Tuning a minibinder against the BRO family N-terminal domain

The target is the BRO family N-terminal domain: MNKIKTENWNGYIIRFVEKDGEWWAVAKDVTKAIGLASAKDSVRKMPDKYKGAHKVPTLGGNQEMIVLNEKGLYRLIMRSNKPEAEEFQDWVYEVIKELRQSAGLEGFQIFRMLDKEHQKDAMSKLSRSLRLGTRNNQRIHH

The starting minibinder is: MSKKDEFNDFLLRQFKKDVKDPEPVEIFKELLERMKEYAPDDDSDEVYFKKVLLFLFFAVALS

This is the structural model for those sequences.
């Protein structure tokens, strides 16, 4: 029995399907969220073990869509032209597994609850803080 | 201090609200520093922030 869930991140709806005992995200939803034009083009070179096809309910009926497992998602988001990028991405996966175990997921909850409006407000406050920090660079309190 | 550095410091402060043990905190700090190091040179600060936040969202959502 395949389960489907959706999450809202910063105003973007991201669909997940249960596949082989784990959650896989719809690639198109992710590329839309990070501003990439084509999910298919974005994952073309990705190894097949990180991507798949899955029927996903849409307004036009069930459609076959590209889905990514956790490693595929990290590879897509952290795509880099720098040396050793794949080793870094594998390390990131292992670090997240360790953080889930030792820190618990409650430490990440604040980032999960950000929607478009809260993301916009947080970024605006951060940008103001960064401008003040830059202008006060020579007058650090310490 | 770069905007990415100040952003990473902000995220670390949020993480510390719920995580008191020093080892996970240091691991998270290293994660953020390496994400900055490996970020594509042509990513704007806003794109970098967006990618980091989306990454953290998936770390929670896929658990």

All structures and outcomes here are computed predictions, untested by experiment.

Problem: Would the binder mutant K50->A outcompete the starting design, our initial baseline?

Solution: No, it is predicted to lose badly. In the binder's third helix, K50 rests against target W9 and hydrogen-bonds to the backbone of target A33. Alanine probably forfeits both interactions, and the mutant cannot be placed reliably.

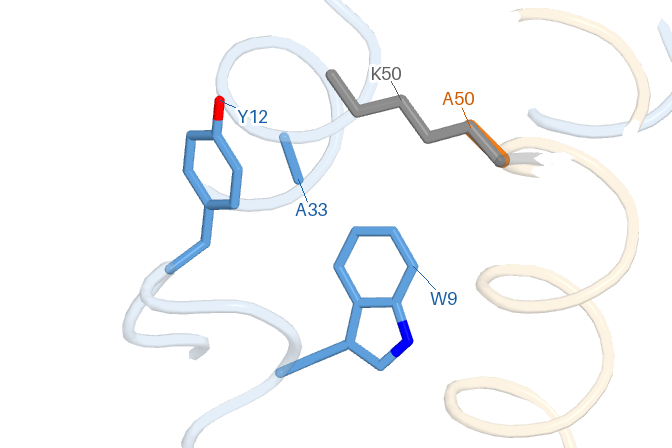
K50->A overlaid on the baseline pose near target W9, Y12 and A33, with the old side chain gray, the new one orange and target residues blue. Throughout, dashed lines are the polar contacts of just the one model drawn; the text follows the consensus of the predictions, so the two can differ.

Problem: What does A59->N do to binding?

Solution: Predicted binding becomes much weaker, with no dependable pose. A59, in helix 3, touches target I96 and makes a backbone hydrogen bond to target R100. A polar amide may be unwelcome beside the greasy isoleucine.

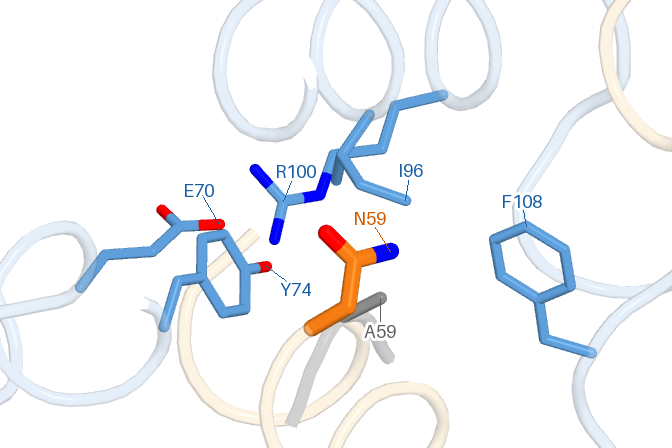
A59->N overlaid on the baseline pose near target Y74, I96 and R100.

Problem: Does Q14->M improve binding?

Solution: No, it makes modelled binding far worse. Q14, in helix 1, lies against target I110 and F111. Methionine might seem suited to these nonpolar neighbours, yet the mutant's placement becomes uncertain, which the contacts do not explain.

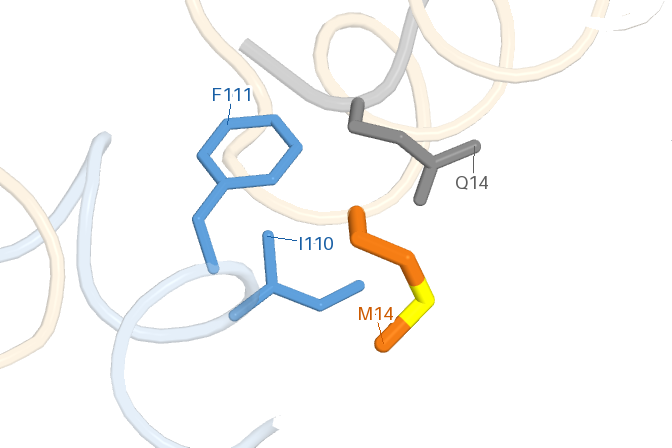
Q14->M overlaid on the baseline pose near target I110 and F111.

Problem: Would E23->D help or hurt the interaction?

Solution: It is expected to hurt greatly. E23, in helix 2, sits near the like-charged target E98. Aspartate keeps that charge on a shorter arm, and it is unclear why this leaves no convincing pose.

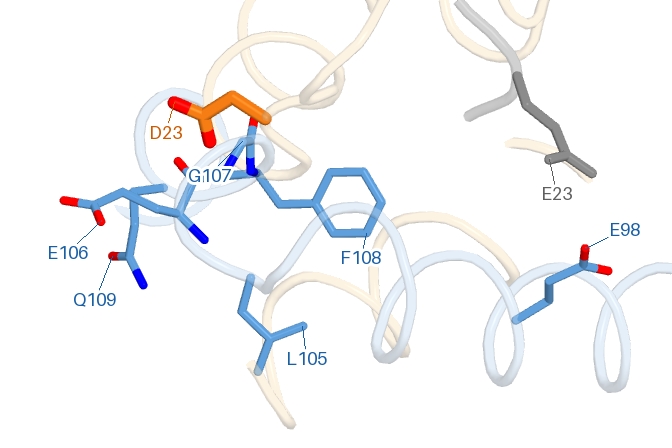
E23->D overlaid on the baseline pose near target E98 and E106.

Problem: Would K51->A outcompete the baseline?

Solution: No, the prediction puts it far behind, without a trustworthy pose. K51, in helix 3, leans on target I77, presumably through the long hydrocarbon stem that alanine lacks.

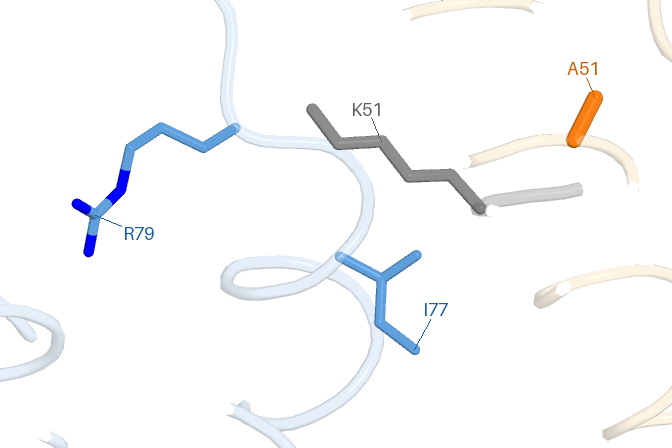
K51->A overlaid on the baseline pose near target I77 and R79.

Problem: What consequence does L53->K have?

Solution: Predicted binding becomes stronger, and this mutant becomes the baseline. Leucine at this helix 3 position touches only target L114. Lysine keeps that contact and reaches target D115 and H118, forming a salt bridge with the first and a hydrogen bond with the second. Its nonpolar stem and charged tip seem to suit this mixed surface. Helix 1 also changes partners, leaving target L126 for L114, E117 and H118.

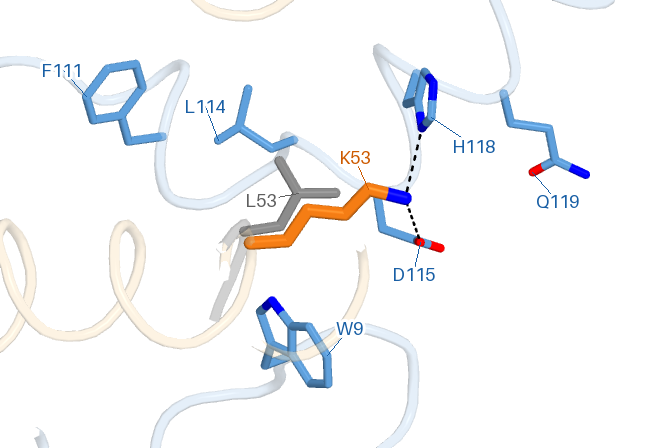
L53->K with target L114, D115 and H118.

Problem: Does Q14->F improve binding?

Solution: No, computed binding is far worse, and no clear pose emerges. In the new baseline, binder Q14 touches target L114. Both methionine and phenylalanine fare badly, so glutamine's polarity or shape may matter.

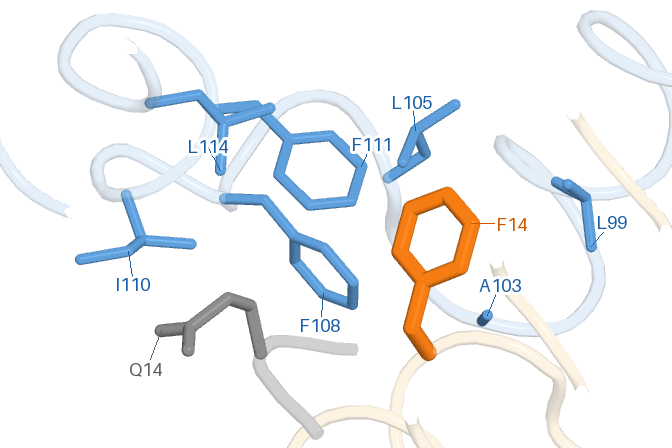
Q14->F overlaid on the baseline pose near target I110, F111 and L114.

Problem: Would F57->S help or hurt?

Solution: It hurts severely in the prediction. The F57 ring, in helix 3, presses against target E7, W9 and R112, whereas serine only grazes target W9 and F111. Losing that broad aromatic surface is the likely cost.

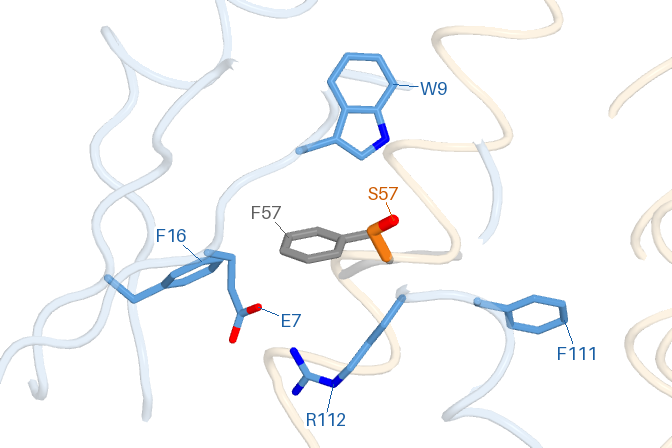
F57->S with target E7, W9, F111 and R112.

Problem: Would E37->H outcompete the baseline?

Solution: No, it is predicted to lose. Either residue at this helix 2 position makes a backbone hydrogen bond to target K82. Removing a negative charge near that lysine may matter, as may binder F58 losing touch with target A25, but the cause is uncertain.

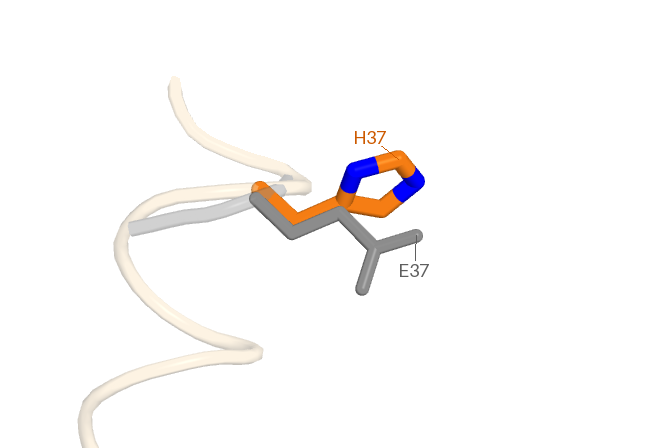
E37->H, with no target residue close enough to draw.

Problem: What does F7->L do to binding?

Solution: Predicted binding is essentially unchanged, so the baseline stays. F7, in helix 1, rests on target H118, which leucine only brushes. That contact appears to contribute little.

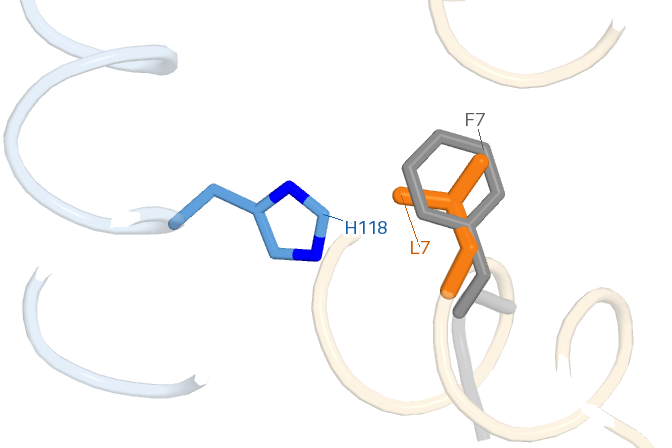
F7->L with target H118.

Problem: Does R13->W improve binding?

Solution: No, it is roughly neutral in the model and is not kept. R13, in helix 1, forms a salt bridge with target D121 but also sits near the positive target K125. Tryptophan makes no lasting contact, so losing an attraction and a repulsion together may even out.

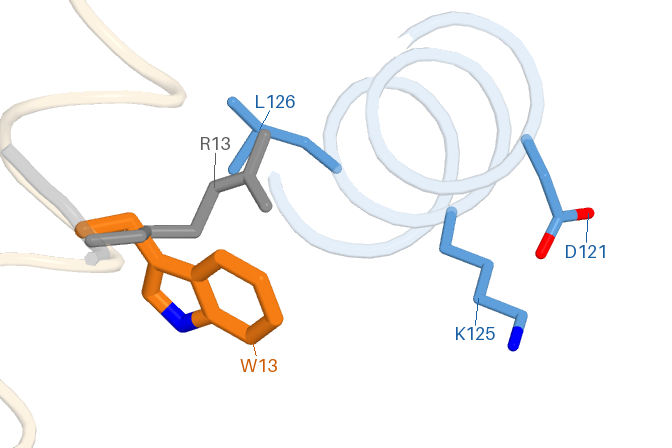
R13->W with target D121, K125 and L126.

Problem: Would K53->M help or hurt?

Solution: It is predicted to hurt. Methionine touches target Q119 but gives up lysine's contacts with target L114, D115 and H118, including the salt bridge and hydrogen bond. With leucine and methionine both trailing lysine, the charged tip looks like the important feature.

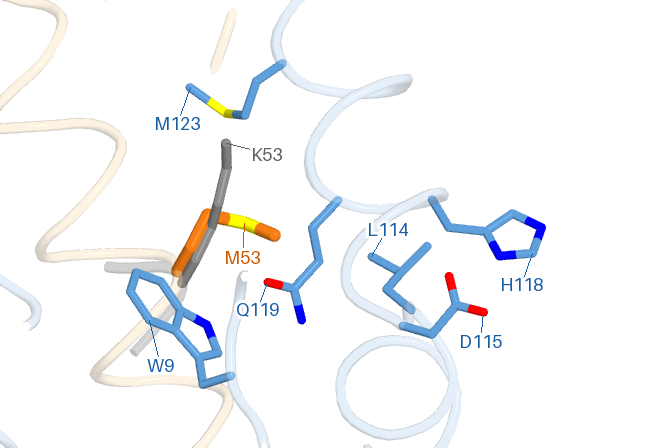
K53->M with target L114, D115, H118 and Q119.

Problem: Would L62->K outcompete the baseline?

Solution: No, it is expected to lose. Near the end of helix 3, L62 nestles against target F16, W23 and E70. Lysine finds no stable partner, even with that glutamate nearby, suggesting that this largely aromatic patch prefers a nonpolar side chain.

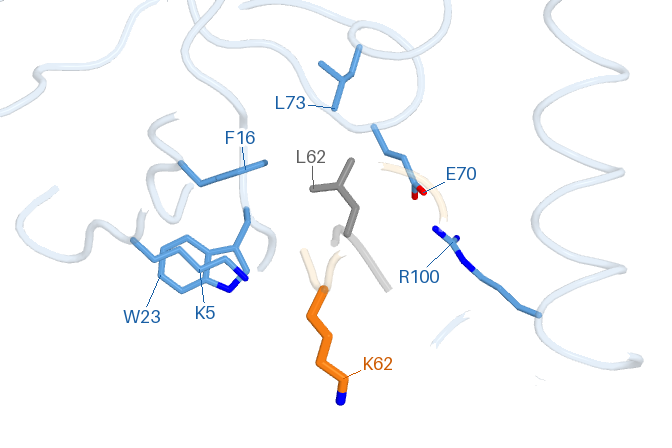
L62->K with target F16, W23 and E70.

Problem: What consequence does A59->V have?

Solution: Modelled binding becomes stronger, and V59 joins K53 in the baseline. Valine keeps the contact with target I96 and the backbone hydrogen bond to target R100, while also reaching target Y74 and F108. Elsewhere, binder K50 gains a hydrogen bond to target Y12. Given how the similarly sized asparagine fares, this pocket seems to welcome a little more bulk provided it is nonpolar.

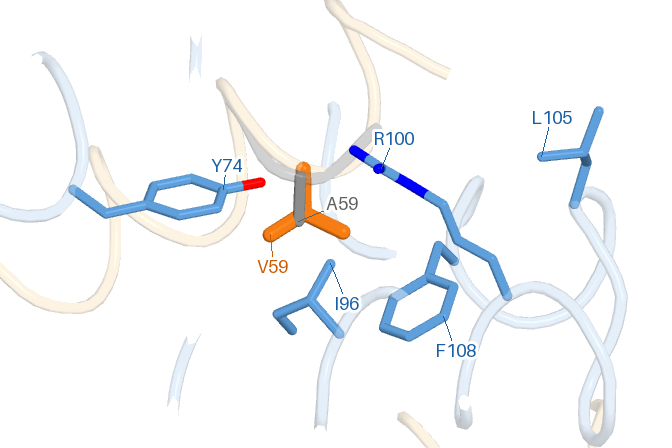
A59->V with target Y74, I96, R100 and F108.

Problem: Does E30->R improve binding?

Solution: No, the predicted effect is about neutral, and E30 stays. Both side chains lie against target W91 from helix 2, so packing probably matters more here than the sign of the charge.

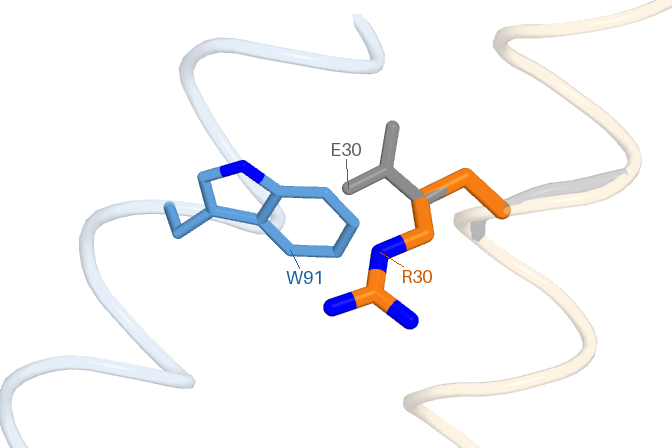
E30->R with target W91.

Problem: Would Y38->F help or hurt?

Solution: Neither, according to the prediction, so Y38 stays. In helix 2, both residues contact target A85 and F88 and make a backbone hydrogen bond to target S80, with phenylalanine also touching target E84. The tyrosine hydroxyl appears dispensable.

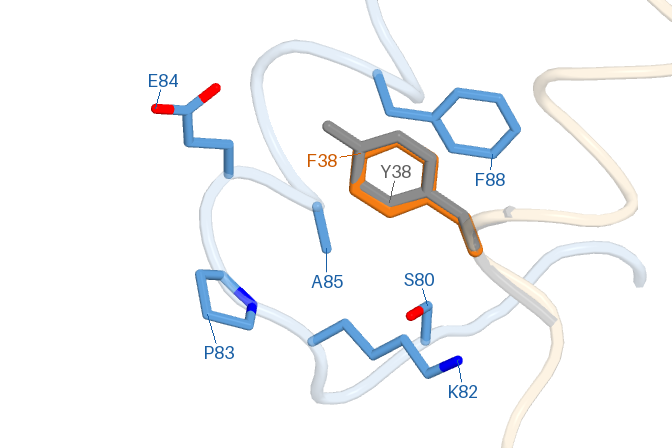
Y38->F with target S80, E84, A85 and F88.

The best design carries L53->K + A59->V and is predicted to bind far better than the start: MSKKDEFNDFLLRQFKKDVKDPEPVEIFKELLERMKEYAPDDDSDEVYFKKVKLFLFFVVALS

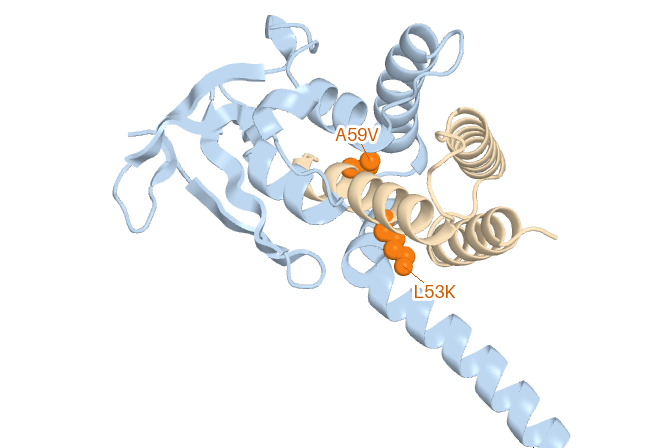
The final complex, with the target pale blue, the binder pale orange and the side chains from L53->K + A59->V as orange spheres.

The predictions favor a binder anchored by helix 3. They call for a lysine at 53 to meet target D115 and H118, a compact nonpolar valine at 59, an aromatic ring at 57 and a nonpolar residue such as leucine at 62, with the lysines at 50 and 51 retained. Binder F55 and F58 also lie against broad hydrophobic patches, although no mutant tests them.

Outside that helix, the predictions favor keeping binder Q14, E23 and E37, while positions 7, 13, 30 and 38 tolerate the substitutions tried. They argue against trimming 50, 51 or 57 to small residues, putting polar or charged groups at 59 or 62, and assuming that a greasier side chain will help at 14 or 53.